The target is an outer membrane protein beta-barrel domain-containing protein from Flavobacteriaceae.

Target sequence: MRKVLLIAVLALFGFSVNAQEGFKIGVLAGLPVGDAADFSSFNLGLDVVYHWGVSDSFGLGVATGFTNTFGKEMTFNDGGSSIAIDAEDVQFLPIAASGRVMVTEELSLGADLGYAVGINEFNDGGFYYRPIIGYNVGEKTELNFSYSGVSLDGGSWSTINLGVLFTL

Starting minibinder: SMLIPLIKALAAAREASDDVEEVERIYADIFEEYLAYLEEERRRRGSTKEIEKEIEETKLIIKMLRMPPFGYPIRIQ

In silico complex, binder last:
Amino acid sequence: MRKVLLIAVLALFGFSVNAQEGFKIGVLAGLPVGDAADFSSFNLGLDVVYHWGVSDSFGLGVATGFTNTFGKEMTFNDGGSSIAIDAEDVQFLPIAASGRVMVTEELSLGADLGYAVGINEFNDGGFYYRPIIGYNVGEKTELNFSYSGVSLDGGSWSTINLGVLFTL
Amino acid sequence: SMLIPLIKALAAAREASDDVEEVERIYADIFEEYLAYLEEERRRRGSTKEIEKEIEETKLIIKMLRMPPFGYPIRIQ
Repeated sequence: MRKVLLIAVLALFGFSVNAQEGFKIGVLAGLPVGDAADFSSFNLGLDVVYHWGVSDSFGLGVATGFTNTFGKEMTFNDGGSSIAIDAEDVQFLPIAASGRVMVTEELSLGADLGYAVGINEFNDGGFYYRPIIGYNVGEKTELNFSYSGVSLDGGSWSTINLGVLFTL
Repeated sequence: SMLIPLIKALAAAREASDDVEEVERIYADIFEEYLAYLEEERRRRGSTKEIEKEIEETKLIIKMLRMPPFGYPIRIQ
């Protein structure tokens, strides 16, 4: 009983000895690509991630967060008149399985796969996929580059992003 | 050019309607018919800067109407 309680207490403090494990919070900024580029100017997001260290080189966990892709003004002219349309912001809350594999001591490859909940009006969300290249700086910081995609009825919503994750 | 009048008609129909999704479906079909007209005109009379611009802008509006995650605040200048 006393040894089990001690083990449980140590587990609650969450000792981590590798960079893939732990609770992580971060931000990202990026650009819409593909269909999203027709209607939007840039993307900002918040990352919330937890990874379990499956091994020294492999982490597996869950990711969520929030993204906002900012709509842009589109102007149409015909020589005699003009009209401007403002595209709405596009907002997602992803819920995904998340993984990282260390290729070197600093460099990782990973992905988030799951579902992006659509937040703005008329956004039903869809299948979410995010391949990620990461570079670890020390034990608590990942710099990353990612492609995020959401499969939608009638198209896809894609962004490329630079981000940072901090292990807490 | 019918593109700007059609965009204005879409905006008016959205404002007057209880069912924005139905209005958008109807107007997406209307813009598709306009696109077909423009593509036939290009075939008959050849490609010009004016017809290519109109075709591309019509395609953009159709994409906006058919690709969910959009709401469409329309501001006329």

All structures and binding outcomes here were computed, and none was measured in an assay.

The first variant was L3A/L60M/I61V. Binder L3 grazed target F76, I61 packed against it, and L60 lay across target D38, F39, M74 and F76. Once these swaps were in the sequence, predicted affinity was lower, so the starting design remained the current lead. V61 still reached F76, but A3 and M60 did not, suggesting a cost to uncovering this aromatic ring.

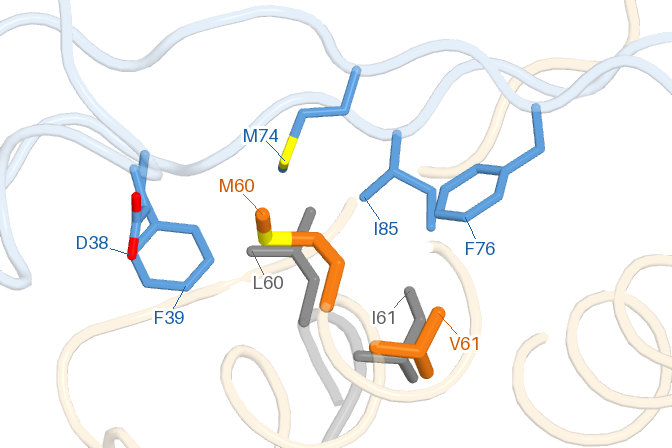
L60M and I61V beside target F39, M74 and F76, with old side chains gray, new ones orange and target residues blue. Throughout, dashed lines are the polar contacts of just the one model drawn; the description keeps to bonds found in a majority of the models.

In A12V/D18S/Y72F, only binder Y72 had been near the target, brushing its E88. The variant showed essentially unchanged predicted binding and was not kept. F72 settled against target I85, while V12 and S18 made no lasting contact. The tyrosine hydroxyl seemed dispensable.

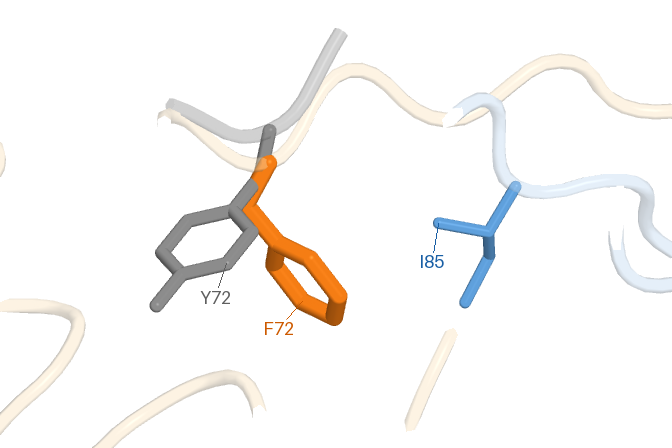
Y72F beside target I85.

I7Y/F70Y altered binder I7, which rested on target F76 and I83, and binder F70, which met target F39, V90 and W157. With both tyrosines in place, modelled affinity fell. Y7 traded F76 for I85, and Y70 lost V90. These nonpolar patches may have accommodated the extra bulk and hydroxyl groups poorly.

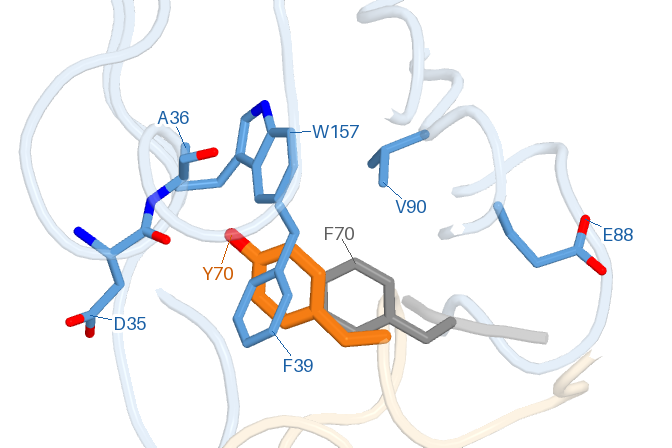
F70Y with target F39, V90 and W157.

K53M/Y72H replaced binder K53, hydrogen-bonded to the backbone of target N77, and Y72 at the edge of target E88. The binder was predicted to hold the target about as avidly as before, and the lead stood. M53 lost the hydrogen bond, binder R75 lost its backbone bond to target A84, and H72 still skimmed E88. Neither bond appeared essential.

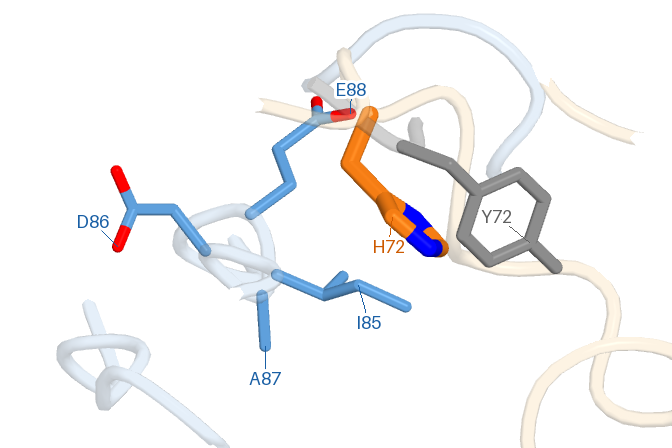
Y72H near target I85, D86, A87 and E88.

M67L/P69I changed binder M67, which touched target D35 and W157, and P69, which sat among target V90, N123, L152 and W157. After these swaps, the binder showed a predicted gain in affinity and became the current lead. L67 moved to target G155. I69 kept the proline's partners, added target F92 and formed a backbone hydrogen bond with target F122, while binder G68's predecessor P68 and G71 bonded to the backbones of target D124 and E88. Isoleucine offers a branched hydrophobic side chain and the backbone NH that proline lacks, which may have helped, although the two swaps were not separated.

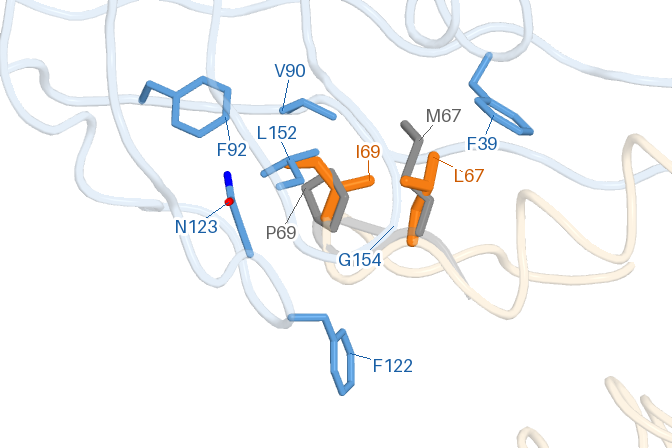
P69I and M67L among target F39, V90, F92, F122, N123 and L152.

K8D reversed the charge of a binder residue that lightly touched target S81 and I83. In the model, this variant engaged the target less strongly than the current lead did. D8 only grazed I83. The small contact change explained little, but a carboxylate may have been unwelcome near the target's acidic loop at D78.

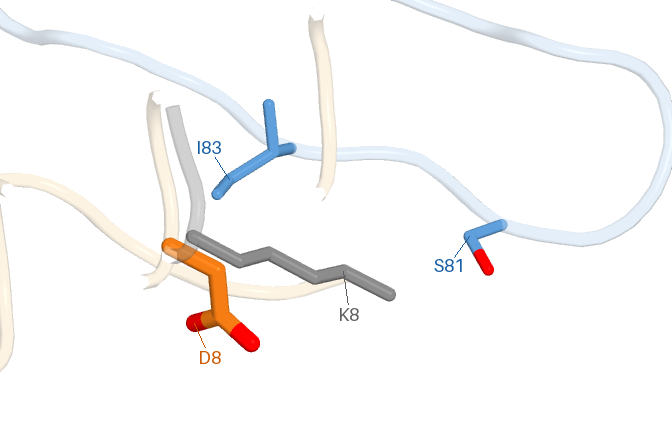
K8D near target S81 and I83.

I4T replaced a binder isoleucine lying against target F76, N77, D78 and I83. Once threonine was in the sequence, predicted affinity was higher, and the variant became the lead. T4 gave up F76 and N77 but hydrogen-bonded to D78, and binder K8 gained a hydrogen bond to target S81. A small hydroxyl-bearing side chain apparently suited this polar loop.

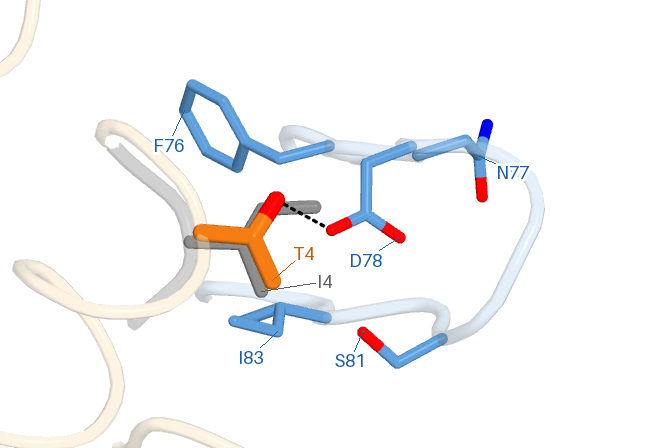
I4T with target F76, N77, D78, S81 and I83.

L60K/F70M/Q77E involved binder L60 on target D38, F39 and M74, binder F70 on target F39, A87, V90 and W157, and binder Q77 on target S82. The variant showed poorer predicted binding. E77 retained its contacts, but K60 kept only D38, and M70 exchanged W157 for E88. Lost hydrophobic packing was the likely cost, which placing a lysine beside an aspartate did not repay.

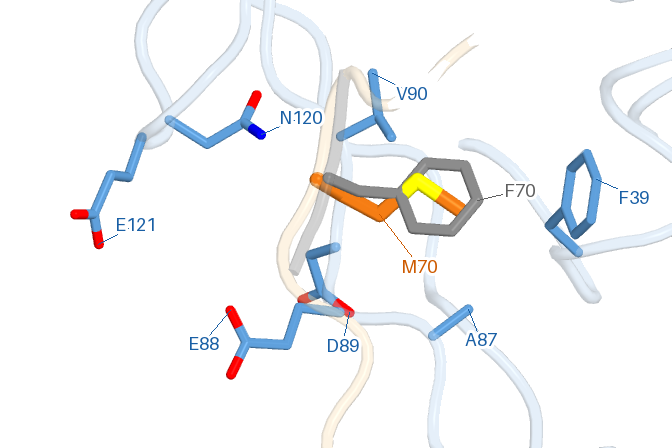
F70M among target F39, A87, E88 and V90.

I69P/Y72S restored proline where binder I69 met target V90, N123, L152 and W157, and shortened binder Y72, now resting on target I85. With these swaps in the binder, computed affinity fell sharply. P69 lost N123, L152 and the backbone bond to target N120, and binder F70 lost W157. S72 left I85 for target A87 and the E88 backbone. The binding loop seemed to have been reseated less favorably, through either swap or both.

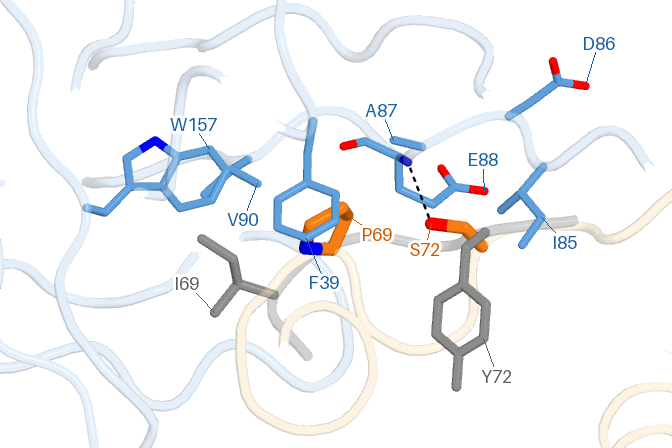
I69P and Y72S near target F39, I85, E88, V90 and W157, with the old binder laid onto the new pose.

L3A/I61M revisited two binder neighbors of target F76, the glancing L3 and the closely packed I61. The binder was predicted to bind less avidly. A3 lost contact, whereas M61 kept F76 and added target I85. Both variants containing L3A had now fared worse, so L3 may have mattered more than its light contact implied, though position 61 changed each time too.

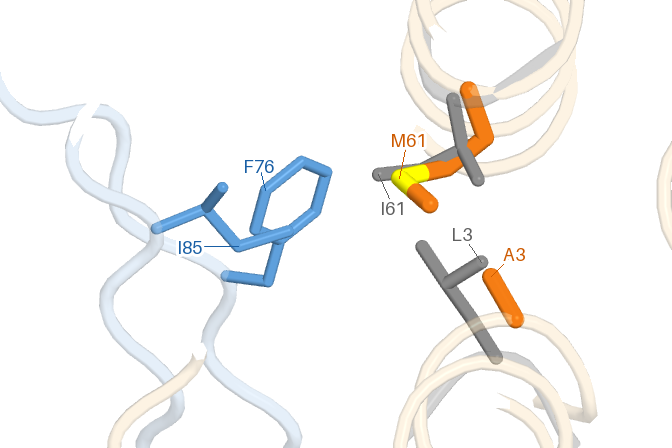
I61M and L3A near target F76 and I85.

T4L/P68G/P73E replaced binder T4, hydrogen-bonded to target D78, P68, which skimmed target F122, and P73, which packed on target D86 and E88. After these swaps, the model gave a gain in affinity, and the variant became the lead. L4 spread across target F76, N77, D78, S81 and I83, and binder L60 regained F76. G68 stayed marginal, and E73 preserved a backbone bond to D86 despite their like charges. Broader packing may have outweighed the lost threonine bond, but removing two prolines could also have relaxed the chain.

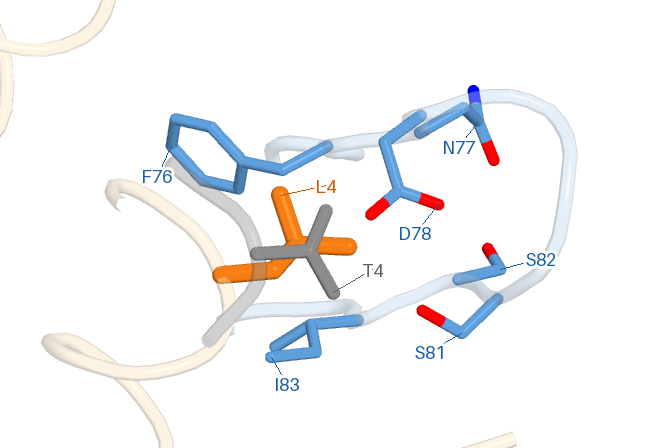
T4L with target F76, N77, D78, S81 and I83.

K8R/L67S changed binder K8, lying on target I83, and L67, lying on target F39 and G155. This variant was predicted to engage the target less strongly than the lead. R8 hydrogen-bonded to target S81, but S67 had no stable partner. Serine was probably too small and polar to cover F39 as leucine had.

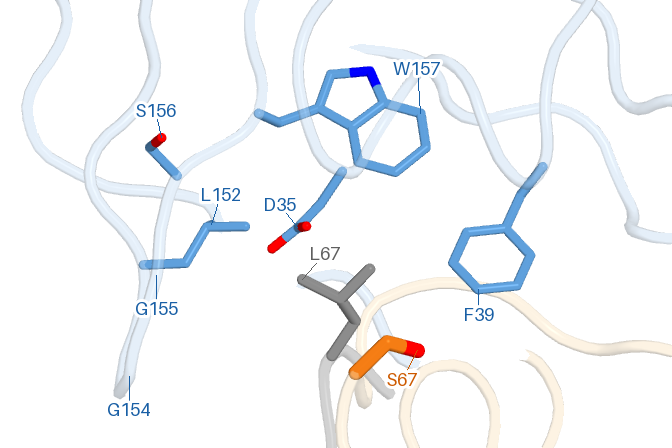
L67S near target F39, L152, G155 and W157.

L4Y/G68I/Y72R altered binder L4 in its site around target F76 and I83, G68 near target F122, and Y72 on target I85. Once all three were in the sequence, predicted affinity was much lower. Y4 retained only D78 and I83, R72 merely brushed target residues 85 to 88, and I68 gained nothing. Tyrosine may have been too bulky at position 4 and arginine a poor cover for I85, while losing glycine could have strained the loop.

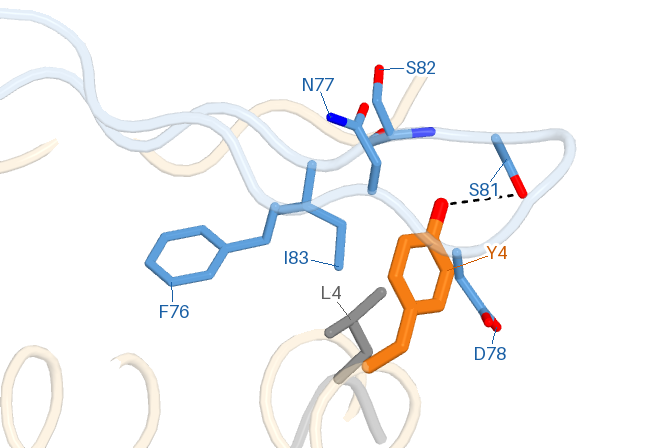
L4Y with target F76, D78, S81 and I83.

E73D/I76A shortened binder E73, backbone-bonded to target D86, and binder I76, which only skirted target S82 and I83. The variant showed about the same predicted binding and was not carried forward. D73 kept the backbone bond, with its charge now near target E88, and A76 remained peripheral. The backbone seemed to matter more than side-chain length here.

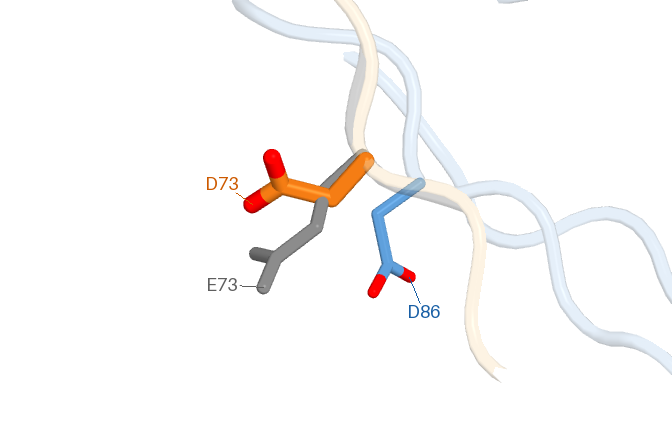
E73D beside target D86.

L4E put a carboxylate in place of the binder leucine that covered target F76, N77, D78, S81 and I83. With this single swap, modelled affinity fell steeply. E4 made no sustained contact, and binder K8 came away from I83. Repulsion from D78 and the cost of burying a charge beside F76 and I83 were plausible causes, consistent with the site having accepted neutral threonine.

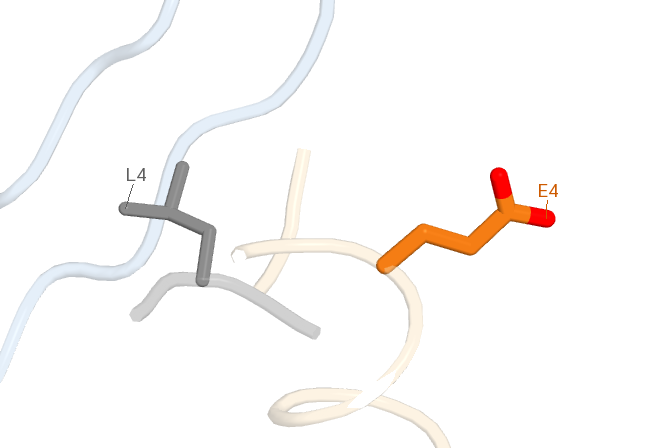
L4E, with the old binder laid onto the new pose and no target residue close enough to be drawn.

The best design was therefore the lead established by T4L/P68G/P73E. It differed from the start by I4L/M67L/P68G/P69I/P73E and was predicted to bind far better, with a confidently modelled interface.

Final sequence: SMLLPLIKALAAAREASDDVEEVERIYADIFEEYLAYLEEERRRRGSTKEIEKEIEETKLIIKMLRLGIFGYEIRIQ

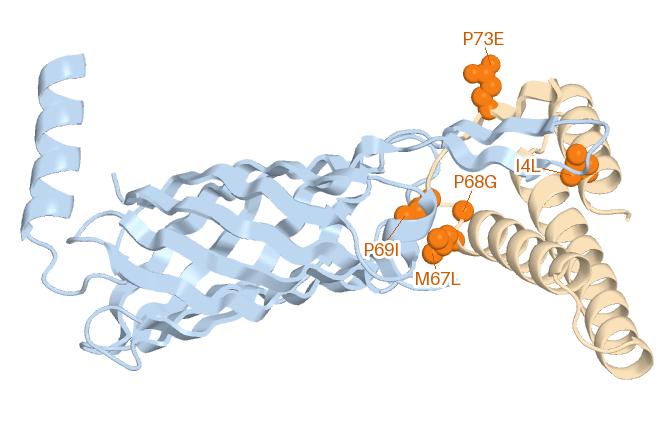
The final complex, with the target pale blue, the binder pale orange and side chains that differ from the start as orange spheres.

For this target, the predictions favored nonpolar cover over two patches. Around target F76 and I83, they favored binder I7, L60 and I61, with a modest, uncharged residue at position 4: leucine for packing or threonine for a hydrogen bond to target D78. Around target F39, V90, L152 and W157, they favored binder L67, I69 and F70. Binder residues 71 to 77 added backbone hydrogen bonds along target S82 to E88, with a ring at position 72 suited to target I85. Binder K63 formed salt bridges with target D35 and D38, although it was never varied.

The clearest things to avoid were acidic residues at binder positions 4 and 8, each predicted to weaken binding on its own. Evidence from combined swaps also argued against tyrosine at positions 4, 7 or 70, lysine at 60, serine at 67, proline at 69, methionine at 70, and serine or arginine at 72.